# Antibody mutations at an acidic loop of a YbjN domain-containing protein

An aspartate, set in a loop with further aspartates and a glutamine close by, was the most distinctive residue of this site on the target, a YbjN domain-containing protein from Croceibacterium atlanticum. The binder was an antibody Fv.

Target sequence: MLVKRLPIAAAMALAFAATPAMAQDGAECPAGLVCASEPQTVVDALERAGLEPELGTDDQGDPKIVGQHGNWTFNLFFYDCVDNADCKALQFEIAFNNDDGLNTLELANEWNRTKRFGQLSLGENDLLNFSYDVTAVGGLTQDNFADVADWWIVLLDGLSDFFMDHGA

Starting heavy and light chains: VH: QVQLLESGAVLARPGTSVKISCKASGFTSTRYSIHWVKQRPGQGLEWIGGNNVHRNTPMYDPKFQGRVTITADTSTSTVFMELSSLRSEDTAVYYCARYERYTPDYWGQGTLVTVSS VL: DIQMTQSPSSLSASVGDRVTITCKASQDIYNELSWYQQKPEKAPKSLIYYASVLADGVPSRFSGSGSGTDYTLTISSLQPEDFATYYCLQTLNLPLTFGGGTKVEIK

Folding the sequences together gives this model.
């Protein structure tokens, strides 16, 4: 279980809305790959990783996936899209408000100088963002994406421990 | 600081078109979008669609079925909404709002469109 | 489309009262639920996003709760400036859909 420092989206028990696995059309995403151009392939891969994905749409009209890890709810944003489709990059993201007073530039810099892959940044209203960007041009093999997802899990677990070590 | 300034009130006849504007200032990011929300007198809020000023890739509620065109002029940071084939039920206040990731957070003052009979 | 059912449609309350307003979504929306306050002839003002996060500058007497399909806005001690209409909004997917609104009137 992750530390009680809740992100701005809290985890929920998911009712199964497991859609049947969507066959990709194959025109732009080679069969068997995980492609940002075919969001259902990303949904399926995240489901296999146990991250409880739900496909939605972001503020730009681009695909977006909401996922769960422990009591944390995170976003997976799609980037480099054309007409809200044919996307080429992904960003895992979770944000934390400053209700507990822990969100400082010093906290973010300590993570960033000592940890790999994920980055902390302090934004407007002292919102603390954690992000992990993945290029997906041409698609990823199932094993490659599984490792991407495993890293996100390691990053979230590590971030939880990091918050606890810094007074969370 | 983000500010959204809408164009002035419009009186229009049924069957004609109206084009209203929302000028944004304080935008430094391509991540924001501008969304349009309709409110009829004494009624609730209804989403129409949106557009990113820099990408000019519009999105629409199907209920407006090609009667709405949302465009942007990146050189002036202005988003436009054109509504055609006006009917009496199009009489409403039309708000523009900035939507970044989580929720629409900054709103224009609203533009009243009145469709006379 | 995700349907948002907001209740009650109106209520009467006195200054100091605890007020609760509910929204029910037609499917799970994973806390992608916002609350807005609107006063007559004014634009909506953001109160809460992601079900429970207070928007900047919003008084702590406002709080949001809920999960899944069921969400609640609470005003712990109603103030004179809180007489307004309140709307929920789901942001999980397009089209964005608002609840029908709750008008809070002075008793």

Numbering is sequential along each chain. Residues marked heavy or light belong to the antibody. All structures and changes in binding were predicted by computation, and none was confirmed by measurement.

Initially, the heavy-chain loops surrounded that aspartate, target Asp59, and its neighbor Gln60, while light CDR-L1 met target Glu54 and Lys64 on nearby strands. Each round was compared with the parent sequence, the best design up to that point.

## 1. Heavy Ser33Asn/Tyr99Ala

Heavy Ser33 (CDR-H1) hydrogen-bonded to the backbone of target Asp59, and heavy Tyr99 (CDR-H3) lay against the same residue. The pair was predicted to be strongly unfavorable for binding. No reliable complex was obtained. Removing the ring or enlarging the serine may have spoiled the fit around Asp59.

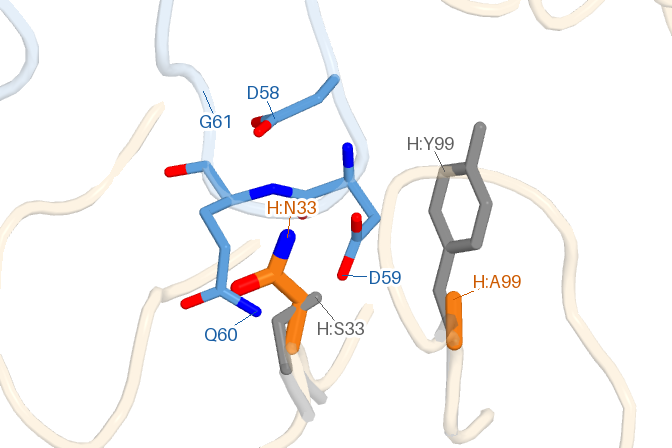
Heavy Ser33Asn/Tyr99Ala on the parent pose near target Asp59 and Gln60, with old side chains gray, new ones orange and target residues blue. Dashes in these pictures mark polar contacts in a single prediction; the text goes by what most predictions agree on, which may be fewer bonds.

## 2. Heavy Tyr99Ile and light Glu32Ser

Heavy Tyr99 contacted target Asp59, and light Glu32 (CDR-L1) formed a salt bridge with target Lys64. The variant's predicted affinity decreased sharply relative to the parent sequence. Its placement was uncertain. Serine was probably too short to reach Lys64, and isoleucine could not reproduce a flat ring.

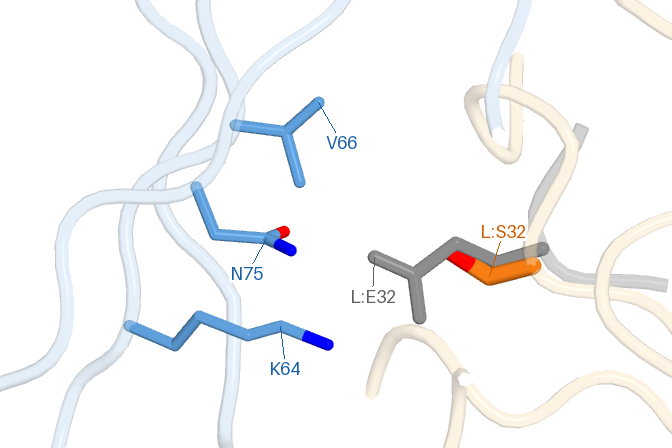
Light Glu32Ser on the parent pose, with target Lys64, Val66 and Asn75.

## 3. Heavy Thr30Asn/Met59Asp

Heavy Thr30 (CDR-H1) had no persistent target contact, whereas heavy Met59 (CDR-H2) rested on target Gln60 and Gly61. With these mutations, predicted binding went far down. No dependable arrangement emerged, possibly because the new carboxylate faced an already acidic loop.

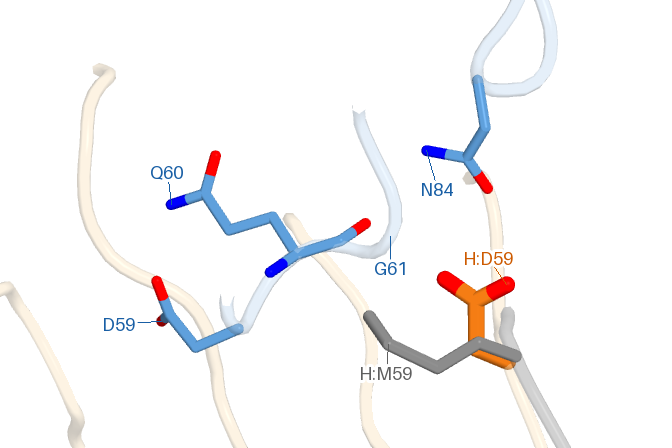
Heavy Met59Asp beside target Asp59, Gln60 and Gly61.

## 4. Heavy Arg55Leu and light Asp56His

Heavy Arg55 (CDR-H2) formed a salt bridge with target Asp62, and light Asp56 (CDR-L2) grazed target Asn125. The combination was computed to be highly unfavorable for binding. The complex could not be modelled with confidence. Loss of the charge pair seemed the likelier cause, given how little light Asp56 touched.

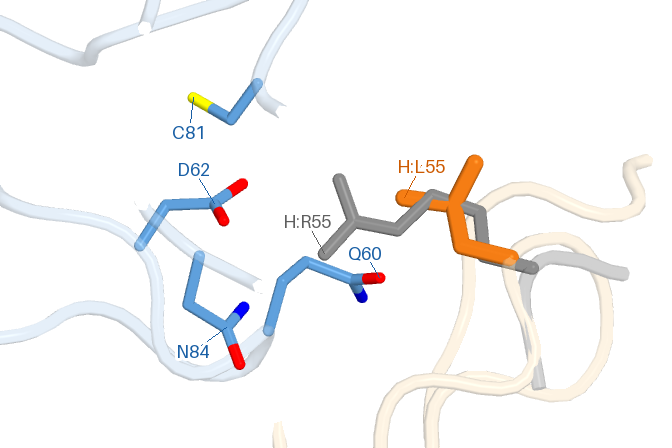
Heavy Arg55Leu on the parent pose, with target Gln60 and Asp62.

## 5. Heavy Ser33Val and light Leu94Gly

Heavy Ser33 bonded to the target Asp59 backbone, and light Leu94 (CDR-L3) leaned on target Thr57. Modelled affinity fell far below that of the parent sequence. The binding geometry was unresolved. Valine removed a hydroxyl and glycine an entire side chain, and either could have loosened the hold on this stretch.

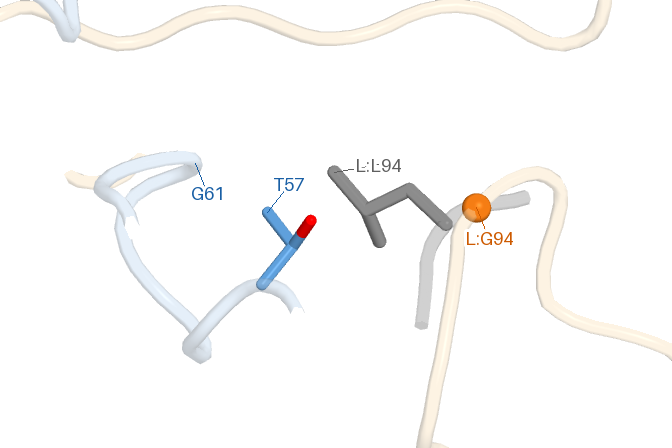
Light Leu94Gly on the parent pose, with target Thr57 and Gly61.

## 6. Light Glu32Tyr/Leu92Asn

Light Glu32 paired with target Lys64, while light Leu92 (CDR-L3) only brushed target Gly56, Thr57, Lys64 and Val66. Predicted binding went up, and the variant became the parent sequence.

Light Tyr32 lay against target Lys64 and Asn75 and hydrogen-bonded to the latter. Light Asn92 bonded to Lys64 through both backbone and side-chain interactions, and light Asp56 gained a backbone hydrogen bond with target Asn125. Together, the ring and amide apparently more than replaced the salt bridge.

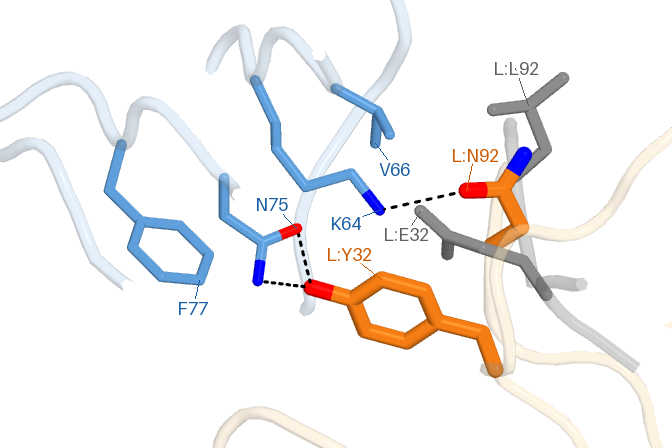
Light Glu32Tyr/Leu92Asn with target Lys64, Val66, Asn75 and Phe77.

## 7. Heavy Arg55Tyr/Arg101Ser

Heavy Arg55 engaged target Asp62 and the Gln60 backbone. Heavy Arg101 (CDR-H3) covered target Phe77 and hydrogen-bonded to Asp59, Tyr79 and Gln91. Replacing both was predicted to be very unfavorable for binding. No credible pose remained, plausibly because two positive charges had been withdrawn from an acidic surface.

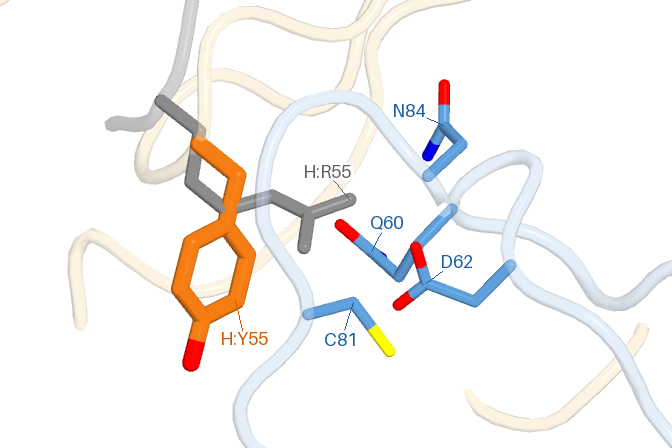
Heavy Arg55Tyr on the parent pose, with target Gln60 and Asp62.

## 8. Heavy Arg55His/Tyr99Leu and light Tyr50Gln

Heavy Arg55 bridged to target Asp62, heavy Tyr99 abutted target Asp59, and light Tyr50 (CDR-L2) skimmed target Asn75 and Ala95. Computed affinity dropped steeply relative to the parent sequence. The new contacts could not be established. Histidine, shorter and mostly neutral, was probably a poor substitute for arginine, although two rings were also lost.

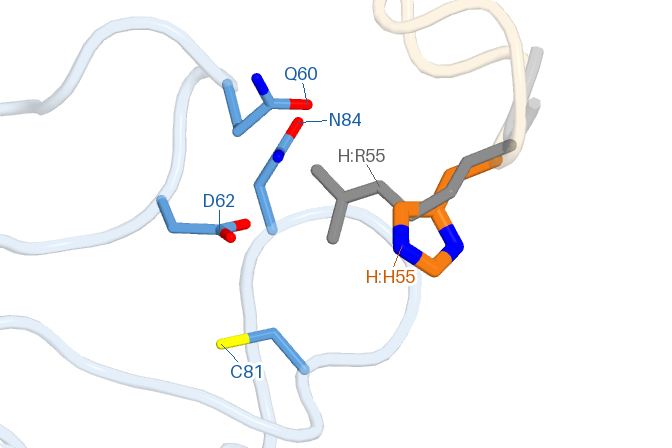
Heavy Arg55His on the parent pose, with target Gln60 and Asp62.

## 9. Heavy Arg31Asp/Thr57Ser/Arg101His

Heavy Arg31 (CDR-H1) lay along target Tyr79 and hydrogen-bonded to it, and heavy Thr57 (CDR-H2) touched target Asp83. Heavy Arg101 contacted target Asp59, Phe77, Tyr79 and Gln91. Predicted binding went down by a wide margin. The antibody could not be placed reliably, perhaps because its more negative surface repelled the target's carboxylates.

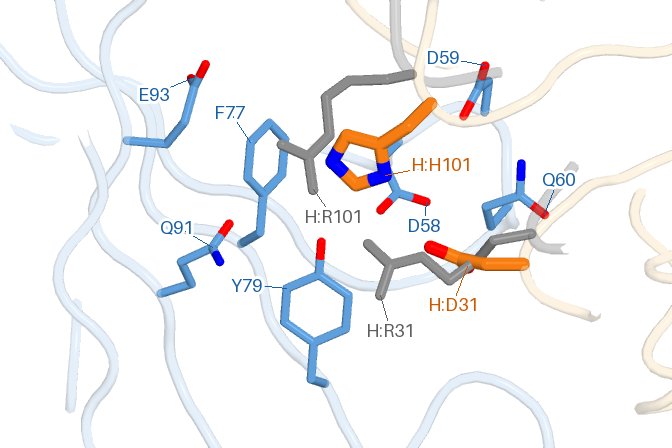
Heavy Arg31Asp/Arg101His with target Asp58, Asp59, Phe77, Tyr79 and Glu93.

## 10. Heavy Tyr32Ser/Ser33Thr and light Tyr32Glu

Heavy Tyr32 (CDR-H1) grazed target Gln60, heavy Ser33 bonded to the target Asp59 backbone, and light Tyr32 contacted target Lys64 and Asn75. The set was predicted to be favorable for binding and was carried forward.

Heavy Ser32 made no lasting contact, heavy Thr33 settled against target Gln60, and light Glu32 restored the Lys64 salt bridge. Heavy Arg101 exchanged its backbone hydrogen bond with target Asp59 for a salt bridge, and heavy Tyr102 gained contacts with target Asn75 and Glu93. Heavy Arg55 lost its bond to the Gln60 backbone, and heavy Met59 left target Gly61. A reseating of the heavy loops may have explained the gain, which could not be assigned to one mutation.

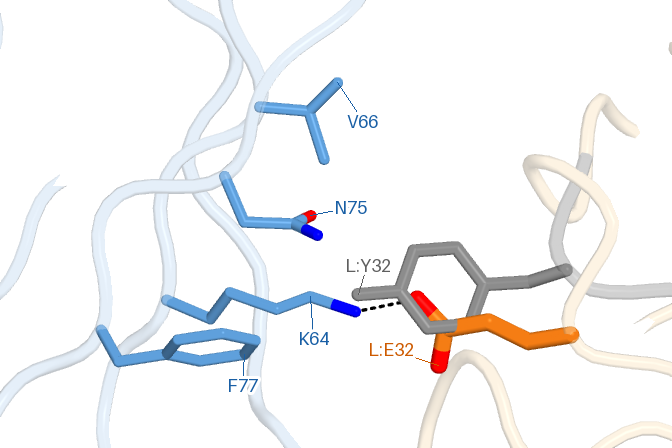
Light Tyr32Glu with target Lys64, Val66, Asn75 and Phe77.

## 11. Light Leu54Ser/Leu94Arg

Light Leu54 (CDR-L2) made a backbone hydrogen bond with target Asn125, and light Leu94 now rested on target Asp59. Predicted affinity decreased relative to the parent sequence. Light Ser54 kept only a marginal contact with Asn125, and light Arg94 lay against target Gly61 without forming a salt bridge. Adding positive charge near the acidic loop was apparently not sufficient.

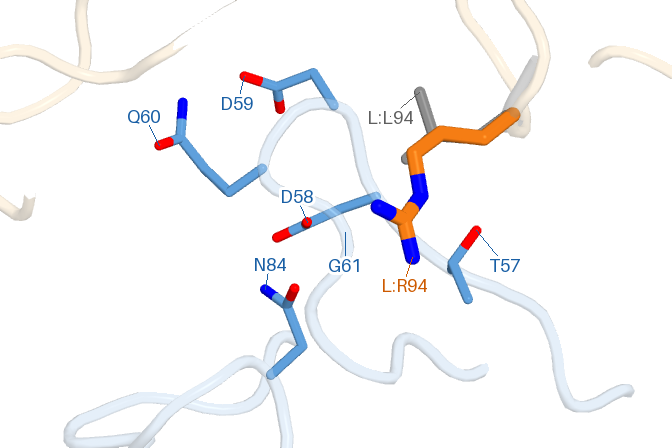
Light Leu94Arg beside target Thr57 through Gly61.

## 12. Heavy Arg101Leu and light Tyr30Phe

Heavy Arg101 formed salt bridges with target Asp58 and Asp59 and covered Phe77. Light Tyr30 (CDR-L1) hydrogen-bonded to target Glu54 and lay over Val66 and Thr73. Modelled binding went down markedly.

Heavy Leu101 scarcely reached Phe77, while light Phe30 kept the packing but lacked the hydrogen bond. The antibody shifted, gaining a salt bridge from heavy Arg31 to target Asp59 but losing contacts with target Glu124, Asn125 and Leu127. Nonpolar replacements probably could not maintain the original register.

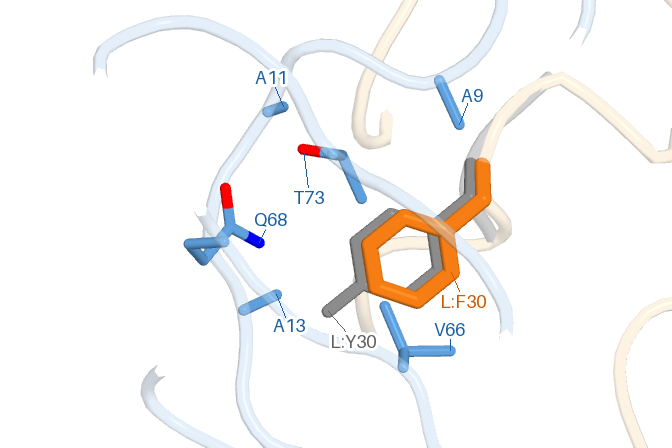
Light Tyr30Phe with target Val66 and Thr73, the parent laid onto the new pose.

## 13. Heavy Thr103Ile and light Asp56Gly

Heavy Thr103 (CDR-H3) pressed against target Glu124, and light Asp56 grazed target Asn125. The pair was predicted to be about neutral for binding, and the parent sequence was retained. Both new residues touched those partners only lightly. New contacts from heavy Pro104 and light Tyr49 to target Glu124, and from light Tyr50 to target Ala95, may have compensated.

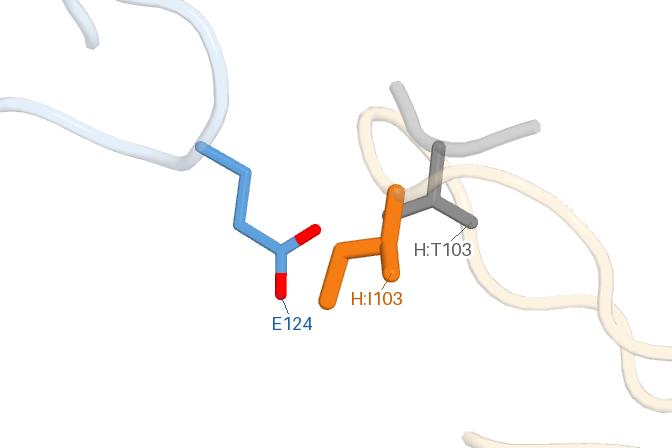
Heavy Thr103Ile beside target Glu124.

## 14. Heavy Arg31Val/Tyr102Gly

Heavy Arg31 engaged target Gln60 and Tyr79. Heavy Tyr102 (CDR-H3) hydrogen-bonded to target Asn75 and Glu93 and spread over Glu93, Ala95 and Leu127. Computed affinity decreased greatly relative to the parent sequence. No trustworthy complex resulted. Glycine presumably left a gap over the strands, and valine lacked arginine's reach and polarity.

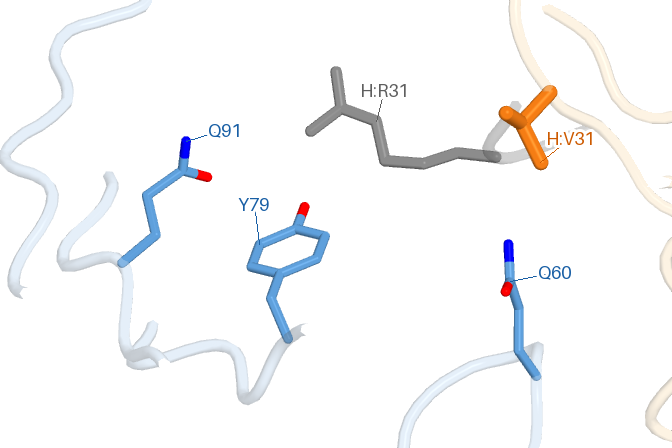
Heavy Arg31Val on the parent pose, with target Gln60, Tyr79 and Gln91.

## 15. Light Glu32Tyr/Tyr49Trp

Light Glu32 paired with target Lys64, and light Tyr49, a framework residue, hydrogen-bonded to target Asn125. Predicted binding went up substantially, and this variant became the parent sequence.

Light Tyr32 bonded to target Asn75. Light Trp49 preserved the Asn125 bond while covering target Glu124, Asn125 and Leu127. Heavy Pro104, light Tyr50 and light Ser52 gained contacts with target Glu124, Ala95 and Asn97, respectively, whereas hydrogen bonds from heavy Tyr102 to Asn75, light Leu54 to Asn125 and light Asn93 to Thr57 disappeared. The broader indole ring offered a plausible explanation, but it was never tested alone.

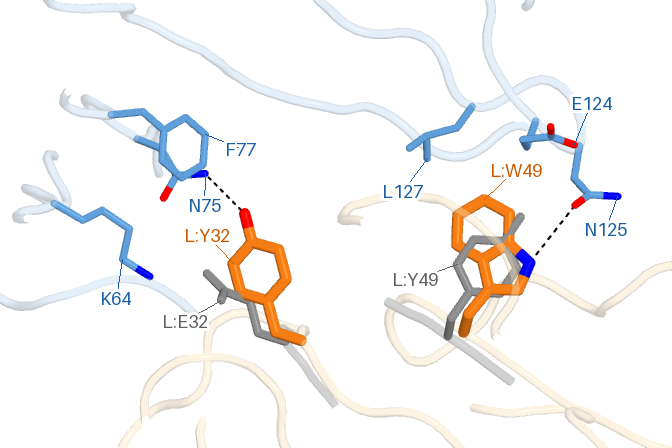
Light Glu32Tyr/Tyr49Trp with target Lys64, Asn75, Glu124, Asn125 and Leu127.

## 16. Heavy Thr103Tyr and light Leu54Ile

Heavy Thr103 contacted target Glu124, and light Leu54 brushed target Asn125. These mutations were computed to be strongly unfavorable for binding. Neither new residue held a steady contact, and the pose moved. Heavy Arg31 switched its salt bridge from target Asp62 to Asp59, which heavy Met59 also reached, while heavy Tyr102 and Pro104 lost their packing against target Glu93 and Glu124. Tyrosine may have been too bulky here, since isoleucine had been tolerated.

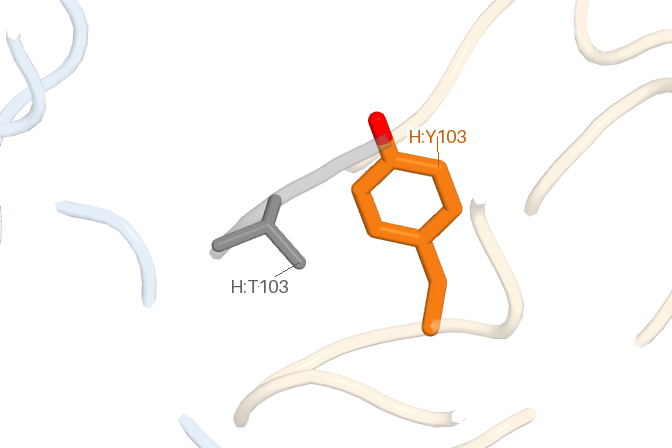
Heavy Thr103Tyr, with the parent laid onto the new pose and no target residue near enough to draw.

## 17. Heavy Tyr99Ile and light Asn92Pro/Leu94Ala

Heavy Tyr99 lay against target Asp59, light Asn92 hydrogen-bonded to target Lys64, and light Leu94 contacted target Asp59 and Gln60. Predicted affinity was much lower than that of the parent sequence. The pose was indeterminate. Proline removed the side-chain amide, and the smaller replacements probably left the acidic loop less enclosed.

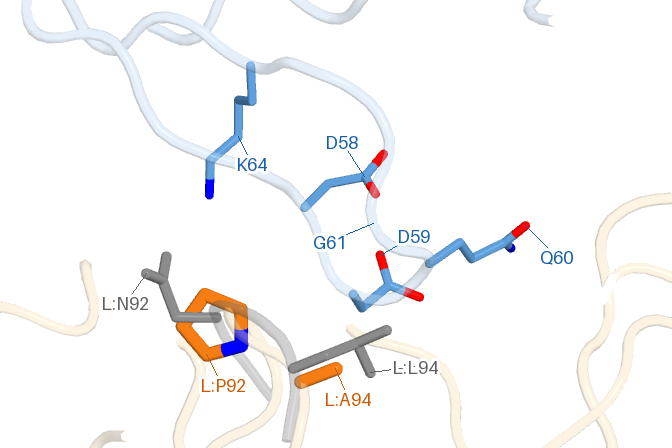
Light Asn92Pro/Leu94Ala on the parent pose, with target Asp59, Gln60 and Lys64.

## What the predictions favored at this site

The best design came from round 15 and carried heavy Tyr32Ser/Ser33Thr and light Glu32Tyr/Tyr49Trp/Leu92Asn. Its interface was modelled with confidence, and its predicted binding far exceeded that of the starting antibody.

Final heavy and light chains: VH: QVQLLESGAVLARPGTSVKISCKASGFTSTRSTIHWVKQRPGQGLEWIGGNNVHRNTPMYDPKFQGRVTITADTSTSTVFMELSSLRSEDTAVYYCARYERYTPDYWGQGTLVTVSS VL: DIQMTQSPSSLSASVGDRVTITCKASQDIYNYLSWYQQKPEKAPKSLIWYASVLADGVPSRFSGSGSGTDYTLTISSLQPEDFATYYCLQTNNLPLTFGGGTKVEIK

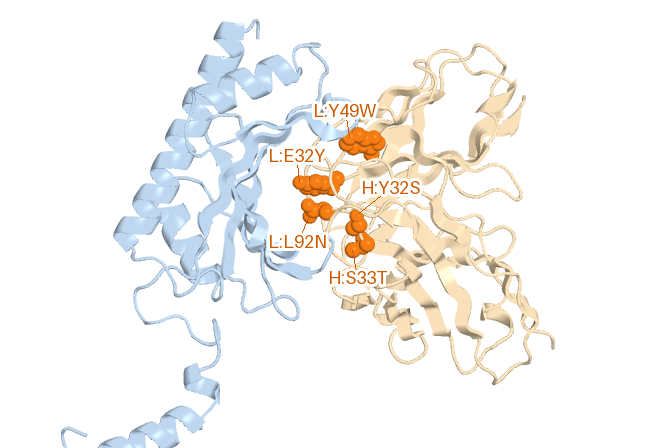
The final complex, with the target pale blue, the antibody pale orange and side chains that differ from the start as orange spheres.

At the acidic loop, the predictions favored arginines at heavy 31 and 55, pairing with target Asp58 and Asp62. Heavy Thr33, Met59 and Tyr99 and light Leu94 enclosed target Asp59 and Gln60, with heavy Asn52 bonding to Gln60. Heavy Arg101 was also favored, although it finally contacted only target Phe77.

Across the strands, the models preferred aromatic side chains able to hydrogen-bond: heavy Tyr102 at target Glu93, light Trp49 over target Glu124, Asn125 and Leu127, and light Tyr32 at target Asn75, though glutamate also served at light 32. Light Tyr30 and Tyr50 added packing, and the amide of light Asn92 suited target Lys64.

Because every round combined mutations, these preferences remained inferences. The predictions argued against removing the heavy-chain arginines, placing carboxylates opposite the acidic loop, replacing heavy Tyr99, Tyr102 or light Leu94, and putting a bulky ring at heavy 103.